The target is a DUF4440 domain-containing protein from Bacteroidota: MKKLILFLLLSIVCKVNAQTEKDKSQILSILDQQTKAWNNGDVSNFMKGYWESDSLMYIGKSGVTYGYNKTLENYKKNYPNKAAMGTLAFDIIKVNFIASNACFVVGKWHLTRPEKGDIGGHYTLLWKKINGEWVIVADHSS

The starting binder was a nanobody (both chains are numbered sequentially): DVQLQASGGGSVQAGGSLRLSCVASQNVNLFLVLGWYRQVPGSQRERVALIMDGKTYYAGSVEGRFTISRDNAKNSIYLQMNNLKPEDSAVYYCRAVQGRRYWGQGTQVTVSS

Modelled complex:
């Protein structure tokens, strides 16, 4: 009886660790796909990493933007062409699961723009798993 | 996982030449940006040369003297440095970009007057 309970507890811990690594890989894959979309000049596909909701929060120097559509519009306005978009890279600093369906990511972003000048900064991303899919629900980029 | 290995640094008299090499663990045609940077102690790392979108870009201080190139067959990036000056003395780093920024280890260049 006690040996069976210990075996069952160890099996549960192994399954939880495997799911966490799968979730981390999915989040990192979405970030990679975002860089690919951006680097192809495709802001609309870049936006597919974000929660498609009026409740999405994007926090920048000018304050909080609420909503997916407004955030997309601001990206198109601020990055109207490939010279402005440059070549995007992410450098991930921390991936911290705060619950089975919630993850906090800290990273760096960088745009290589040889004609307009390089820019970059940091972001913090709050991720949630919604309907089986990981999405960014809040983004604070500086 | 991408690894970059820079080499070819050394000591040279002013007016001399050096060729830096950077070998990638993956095919260099997979990268969107290839470049060389340099750093003098106490300063920020500065861009020296880039290949991006089939074009080359140079810092003004090295234009006409340095040439960046690539050899896809050898998975390598080069920096040919001609007419070297004491102010070119620095640790040189190669960089590649695809999703992330990948850096090589530094190689020291020292130019004596």
């Amino acid at each position: 009886m006690k040996k069976l309970i210990l075996f069952l507890l160890l099996s549960i811990v192994c399954k939880v660790n495997a799911q966490t690594e799968k979730d981390k890989s999915q989040i990192l894959s979405i970030l990679d796909q975002q860089t690919k979309a951006w680097n192809n000049g495709d802001v609309s596909n870049f936006m597919k990493g974000y929660w498609e909701s009026d409740s999405l929060m994007y926090i920048g120097k000018s304050g909080v933007t609420y909503g997916y559509n407004k955030t997309l519009e601001n990206y198109k306005k601020n990055y109207p062409n490939k010279a402005a978009m440059g070549t995007l890279a992410f450098d991930i600093i921390k991936v911290n699961f705060i619950a089975s369906n919630a993850c906090f990511v800290v990273g760096k972003w960088h745009l290589t723009r040889p004609e307009k000048g390089d820019i970059g900064g940091h972001y913090t991303l709050l991720w949630k798993k919604i309907n089986g899919e990981w999405v960014i629900v809040a983004d604070h980029s500086s | 996982d991408v690894q970059l290995q820079a080499s070819g640094g050394g000591s040279v008299q002013a007016g001399g030449s050096l060729r830096l090499s950077c070998v990638a663990s993956q095919n260099v045609n997979l990268f969107l940006v290839l470049g060389w940077y340099r750093q003098v102690p106490g300063s920020q790392r500065e861009r020296v040369a880039l290949i991006m979108d089939g074009k080359t870009y140079y810092a003004g201080s090295v234009e006409g003297r340095f040439t960046i190139s690539r050899d896809n067959a050898k998975n390598s990036i080069y920096l040919q440095m001609n007419n070297l000056k004491p102010e070119d003395s620095a640790v040189y780093y190669c960089r590649a970009v695809q999703g992330r920024r990948y850096w090589g280890q530094g190689t020291q260049v020292t130019v004596s007057s």

All structures here were computed rather than measured, so every effect on binding is a prediction.

The first variant put phenylalanine in place of Leu32, a binder CDR1 residue that rested against the target's Asn39 and Thr87. The modelled interaction became much weaker. No reliable pose emerged, so a poor fit of the rigid ring is only a possible explanation.

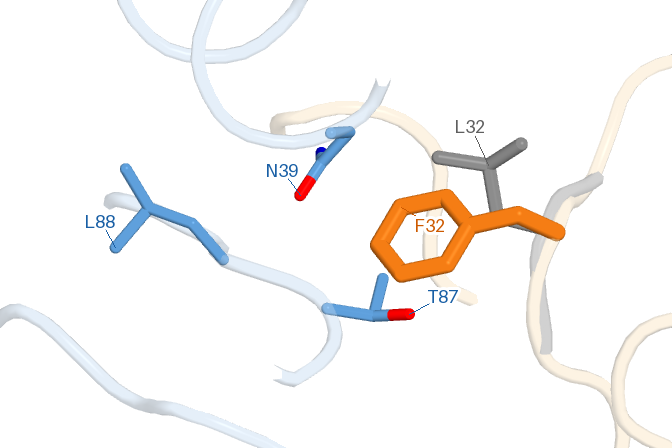
Phenylalanine (orange) in place of Leu32 (gray), overlaid on the earlier pose, with target residues Asn39, Thr87 and Leu88 in blue. Here and below, any dashes link polar atoms that lie close in one sampled model; a bond that most other predictions lack is treated as absent in the text.

Next came glutamate in place of both Met52 and Arg101. In CDR2, Met52 had touched the target's Gly86 and Pro114; in CDR3, Arg101 had lain against target Ala89 and His110, with a salt bridge and a backbone hydrogen bond to Asp91. Together the swaps greatly weakened the modelled interaction. Glu52 kept Pro114 and hydrogen-bonded to target Thr87, but Glu101 retained only Ala89. Repulsion from Asp91 may have outweighed new hydrogen bonds here and elsewhere, though neither swap was tested alone.

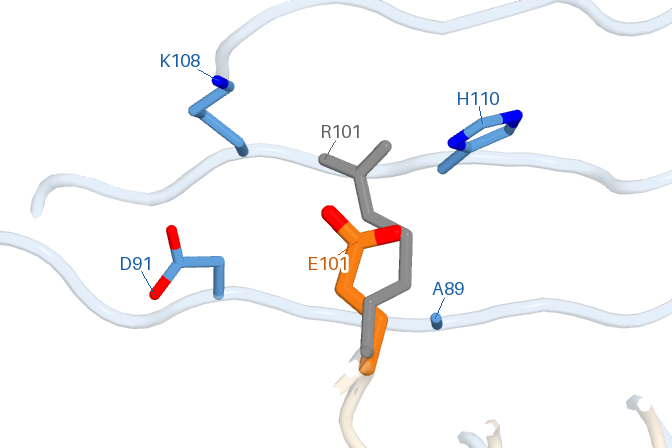
Glutamate in place of Arg101, with target Ala89, Asp91, Lys108 and His110.

Isoleucine was tried in place of Val33, which met the target's Thr87 and Thr112 from CDR1. The modelled interaction got weaker. Isoleucine touched the same threonines, and binder Arg100 gained a salt bridge to target Asp32, so the contacts do not explain the loss.

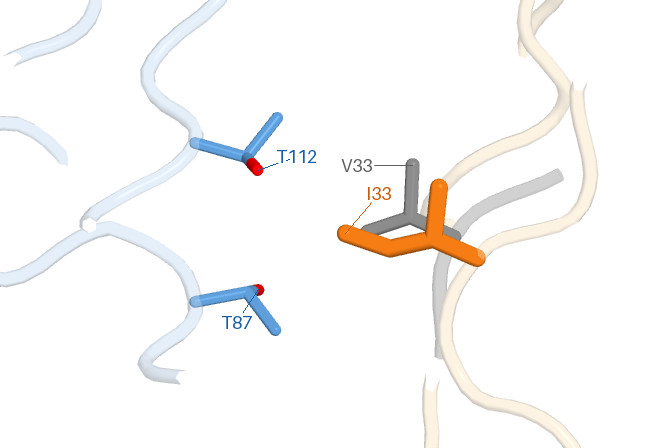
Isoleucine in place of Val33, beside target Thr87 and Thr112.

With valine in place of Tyr57, a CDR2 residue lying against target Pro114, the modelled interaction was far weaker. The binder could not be placed with confidence. Aromatic rings often sit well on proline, and valine was probably too short to do the same job.

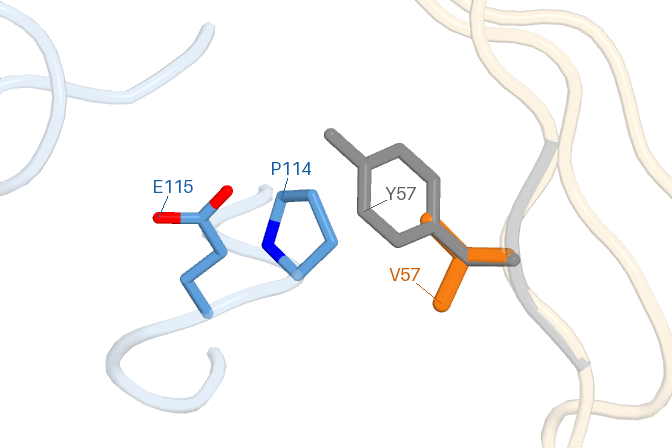
Valine in place of Tyr57, overlaid on the earlier pose near target Pro114 and Glu115.

Another variant combined tyrosine in place of Leu32, the neighbour of target Asn39 and Thr87, with isoleucine in place of Arg101, the partner of target Ala89, Asp91 and His110. The modelled interaction grew stronger, and both swaps entered the running best. Tyr32 kept leucine's contacts, while Ile101 held Ala89 and His110 but gave up Asp91. Binder Leu50 and Val97 also reached target Pro114 and Thr87, respectively. Better nonpolar packing may have repaid the lost salt bridge, but the credit belongs to the pair.

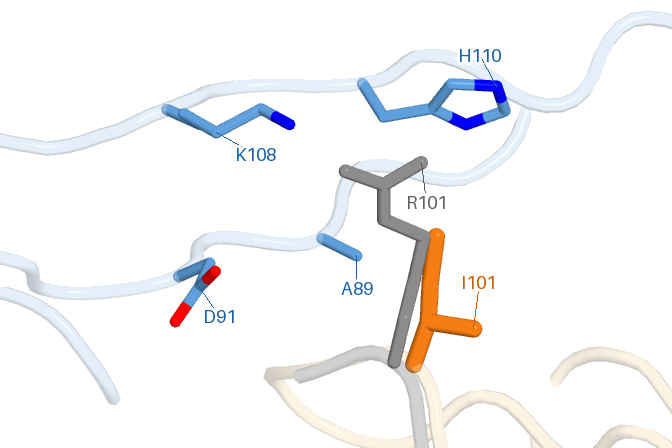
Isoleucine in place of Arg101, with target Ala89, Asp91, Lys108 and His110.

On this new background, valine went in place of Tyr32, which touched target Asn39 and Thr87. A much weaker modelled interaction followed. Valine reached only Thr87, and binder Val97 lost its contact there, suggesting that a small side chain could not span this patch.

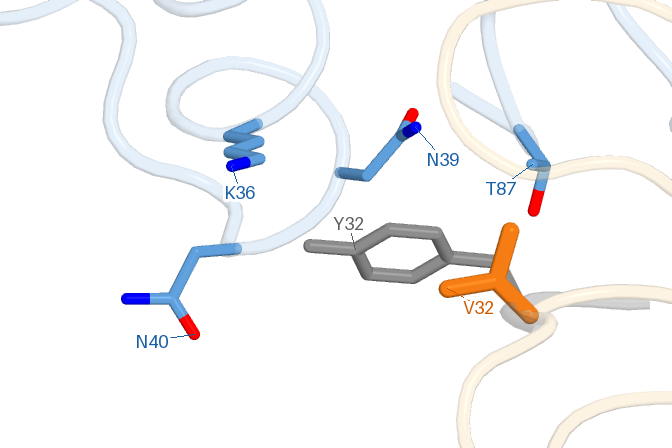
Valine in place of Tyr32, with target Lys36, Asn39, Asn40 and Thr87.

Valine in place of Ile101 shortened the side chain resting on target Ala89 and His110 by one carbon. The modelled interaction weakened sharply. Val101 merely grazed target Ala89 and Phe90, and binder Leu50 came away from target Pro114. That carbon was apparently needed to reach His110.

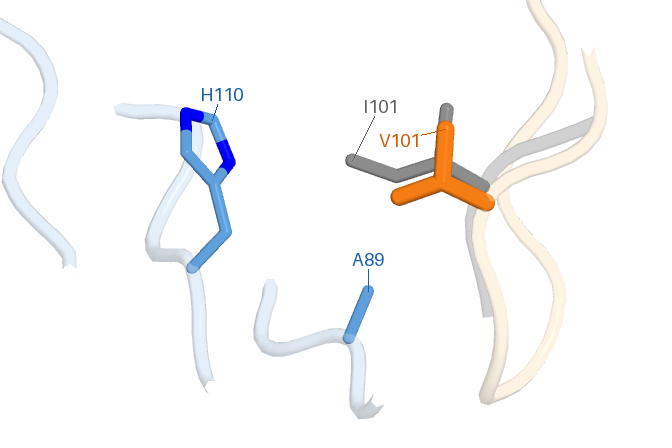
Valine in place of Ile101, beside target Ala89 and His110.

Valine in place of Ile101 was then paired with proline in place of Gly99. The isoleucine had covered target Ala89 and His110, while the CDR3 glycine had made a backbone-to-backbone hydrogen bond with target Phe90. The modelled interaction was much weaker, with no dependable pose. Proline restricts the backbone and lacks an amide hydrogen, so it may have broken that bond, although the valine swap was already damaging alone.

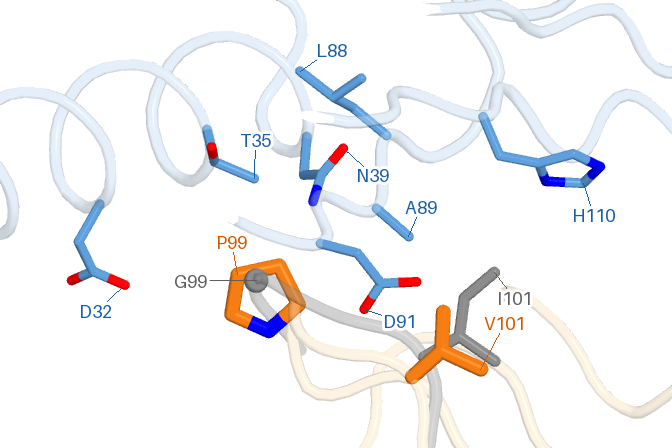
Proline in place of Gly99 and valine in place of Ile101, with target residues including Thr35, Ala89, Asp91 and His110.

The next variant had tyrosine in place of Lys55 in CDR2 and methionine in place of Arg100 in CDR3. The lysine had only brushed target Glu115, and the arginine target Ala89 and Phe90. This made the modelled interaction far weaker and left the pose uncertain. Such slight contacts explain little, though removing two positive charges near acidic target residues may have mattered.

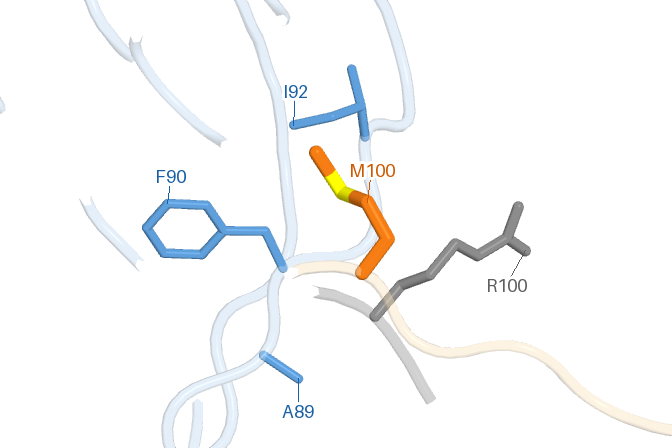
Methionine in place of Arg100, with target Ala89, Phe90 and Ile92.

Methionine in place of Tyr32 offered a flexible chain where the ring had met target Asn39 and Thr87. The modelled interaction came out much weaker. Both contacts survived, while binder Val97 left Thr87 and binder Arg47 gained a hydrogen bond to the backbone of target Pro114. These changes do not clearly explain the loss. Since phenylalanine had also fared badly in the starting design, tyrosine's ring and hydroxyl may matter together.

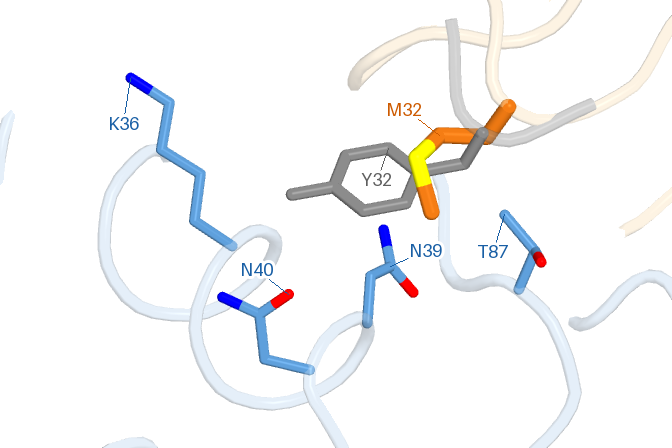
Methionine in place of Tyr32, with target Lys36, Asn39, Asn40 and Thr87.

Phenylalanine was then put in place of Gly99, whose only contact had been its backbone hydrogen bond to target Phe90. The modelled interaction strengthened, and the swap joined the running best. The bond persisted, and the ring settled against the target's helical Leu31, Asp32 and Thr35 and its strand residues Phe90 and Ile92. Filling this largely nonpolar space between helix and strand probably outweighed the loss of binder Val97's contact with target Thr87.

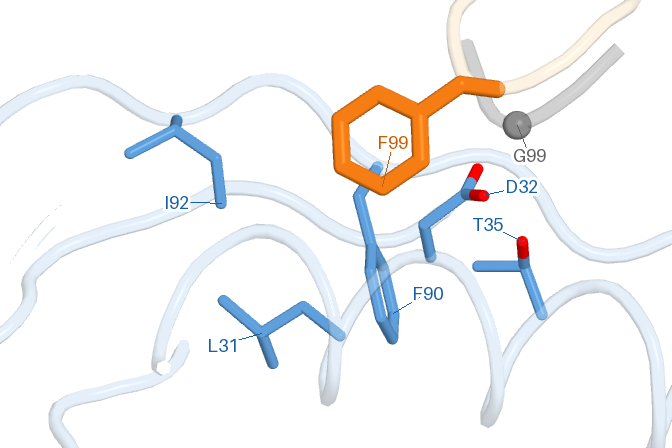
Phenylalanine in place of Gly99, among target Leu31, Asp32, Thr35, Phe90 and Ile92.

Leucine in place of Ile101 moved the branch point of the side chain facing target Ala89 and His110. The result was a weaker modelled interaction. Leucine touched the same two residues, so the cause may be a finer difference in shape than the contacts reveal.

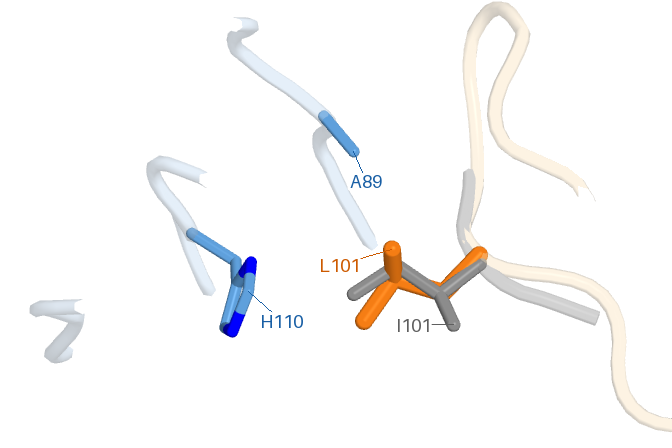
Leucine in place of Ile101, beside target Ala89 and His110.

Glutamine went in place of Arg95, a CDR3 residue hydrogen-bonded to target Thr112. The modelled interaction became stronger, making this variant the running best. Gln95 itself had no lasting target contact, but binder Met52 now reached target Thr87, and binder Tyr57 hydrogen-bonded to target Glu115. The benefit was probably indirect, with the smaller, neutral residue letting CDR2 settle more closely.

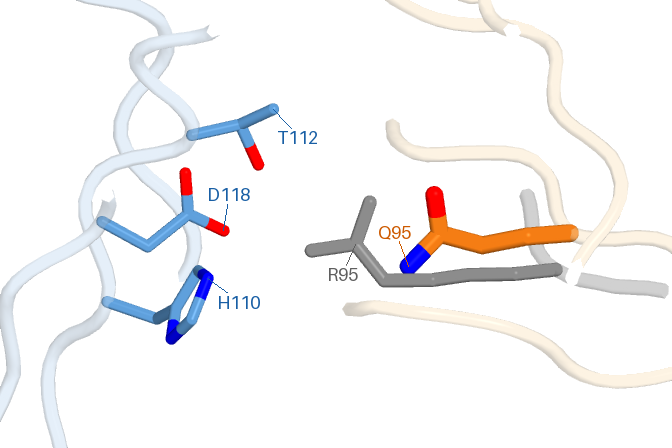
Glutamine in place of Arg95, with target His110, Thr112 and Asp118.

Serine in place of Met52 trimmed a side chain that by now touched target Gly86, Thr87 and Pro114. The modelled interaction was essentially unchanged, and methionine stayed. Serine only skimmed Thr87 and Pro114, which suggests that methionine's packing contributed little overall.

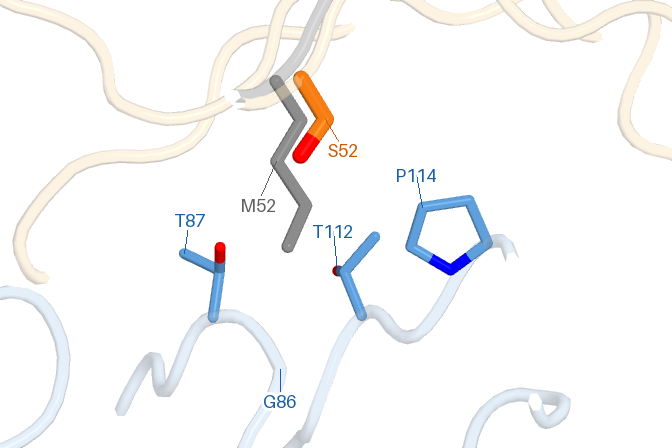
Serine in place of Met52, with target Gly86, Thr87, Thr112 and Pro114.

Arginine was tried in place of Leu50, which leaned on target Pro114 from CDR2. The modelled interaction got far weaker, and no trustworthy pose was found. A long, charged side chain was probably hard to accommodate at this nonpolar contact.

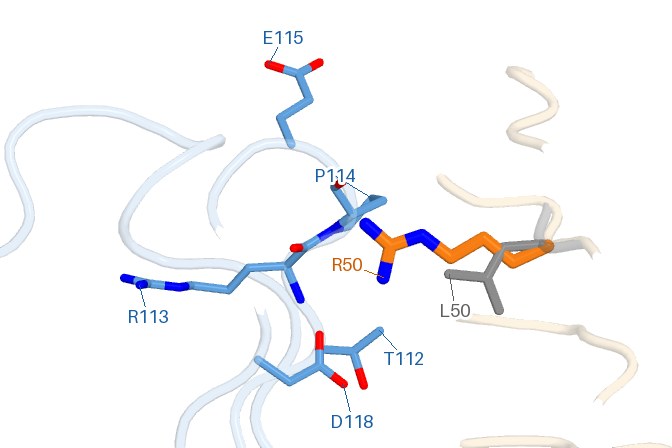
Arginine in place of Leu50, overlaid on the earlier pose near target Thr112, Arg113, Pro114, Glu115 and Asp118.

Glutamate in place of Met52 was combined with threonine in place of Phe99. The methionine had touched target Gly86, Thr87 and Pro114, and the ring had filled the space between the target's helix and strand. The pair left the modelled interaction much weaker. Glu52 made only glancing contacts. Thr99 kept the backbone bond and touched target Asp32, Thr35 and Lys36, but lost the packing against Leu31, Phe90 and Ile92. That loss is a plausible cause, though glutamate may have contributed.

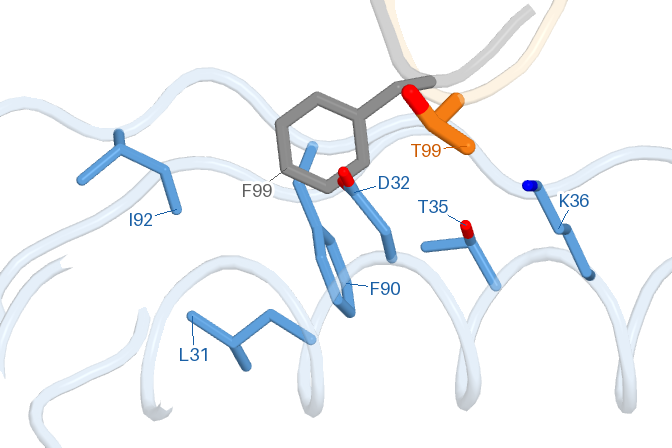
Threonine in place of Phe99, among target Leu31, Asp32, Thr35, Lys36, Phe90 and Ile92.

Tryptophan in place of Phe99 enlarged the ring lying against target Leu31, Asp32, Thr35, Phe90 and Ile92. The modelled interaction weakened greatly. Tryptophan reached target Leu28 and kept the backbone bond, but no longer packed against Phe90. It was probably too bulky to sit as phenylalanine had.

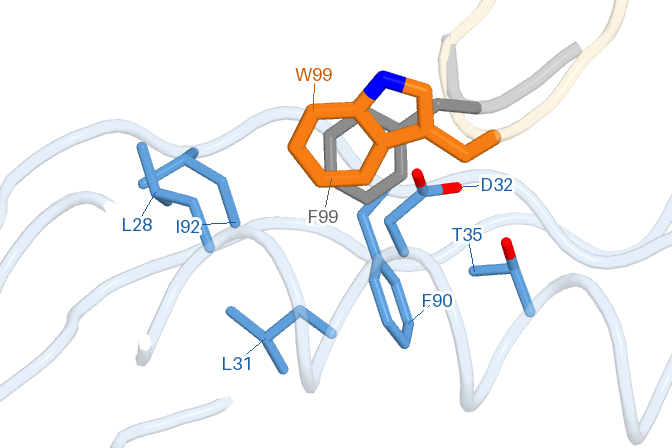
Tryptophan in place of Phe99, among target Leu28, Leu31, Asp32, Thr35, Phe90 and Ile92.

With leucine in place of Val33, the neighbour of target Thr87 and Thr112, the modelled interaction held about level, and valine was retained. Leucine kept both contacts. Binder Tyr32 gained target Lys36, while it and binder Met52 lost Thr87, changes that may have cancelled out.

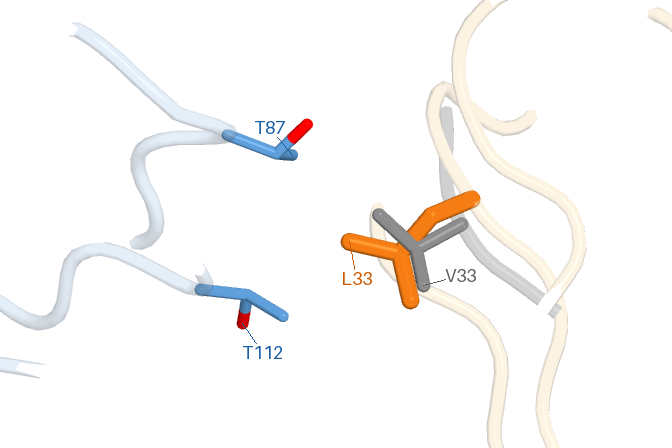
Leucine in place of Val33, beside target Thr87 and Thr112.

The best design overall carried tyrosine in place of Leu32, glutamine in place of Arg95, phenylalanine in place of Gly99 and isoleucine in place of Arg101. Its modelled interaction was far stronger than the starting nanobody's, and its interface was predicted with confidence.

Its sequence was: DVQLQASGGGSVQAGGSLRLSCVASQNVNLFYVLGWYRQVPGSQRERVALIMDGKTYYAGSVEGRFTISRDNAKNSIYLQMNNLKPEDSAVYYCQAVQFRIYWGQGTQVTVSS

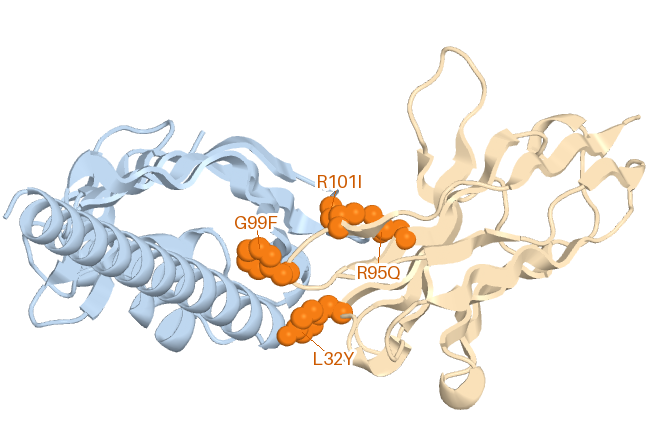
The whole final complex, with the target pale blue, the binder pale orange and the side chains that differ from the start as orange spheres.

Against this target, the predictions favored closely fitted nonpolar side chains in the binder's CDR3. Position 99 did best with phenylalanine between the target's helix and strand, its backbone bonded to target Phe90. Position 101 preferred isoleucine over leucine or valine against target Ala89 and His110, and position 95 preferred glutamine to arginine. In CDR1, the favored arrangement was tyrosine at 32, against target Asn39 and Thr87, with valine or leucine at 33. In CDR2, nonpolar Leu50 and aromatic Tyr57 covered target Pro114, while position 52 tolerated serine. Binder Arg47 and Arg100 supplied salt bridges to target Asp118 and Asp91, respectively, though neither was tested alone.

The predictions argued against tryptophan at binder position 99, arginine at 50, valine at 57, isoleucine at 33, and phenylalanine, valine or methionine at 32. Glutamate at 52 or 101, proline or threonine at 99, and removal of the positive charges at 55 and 100 were also disfavored, but only on the evidence of paired swaps.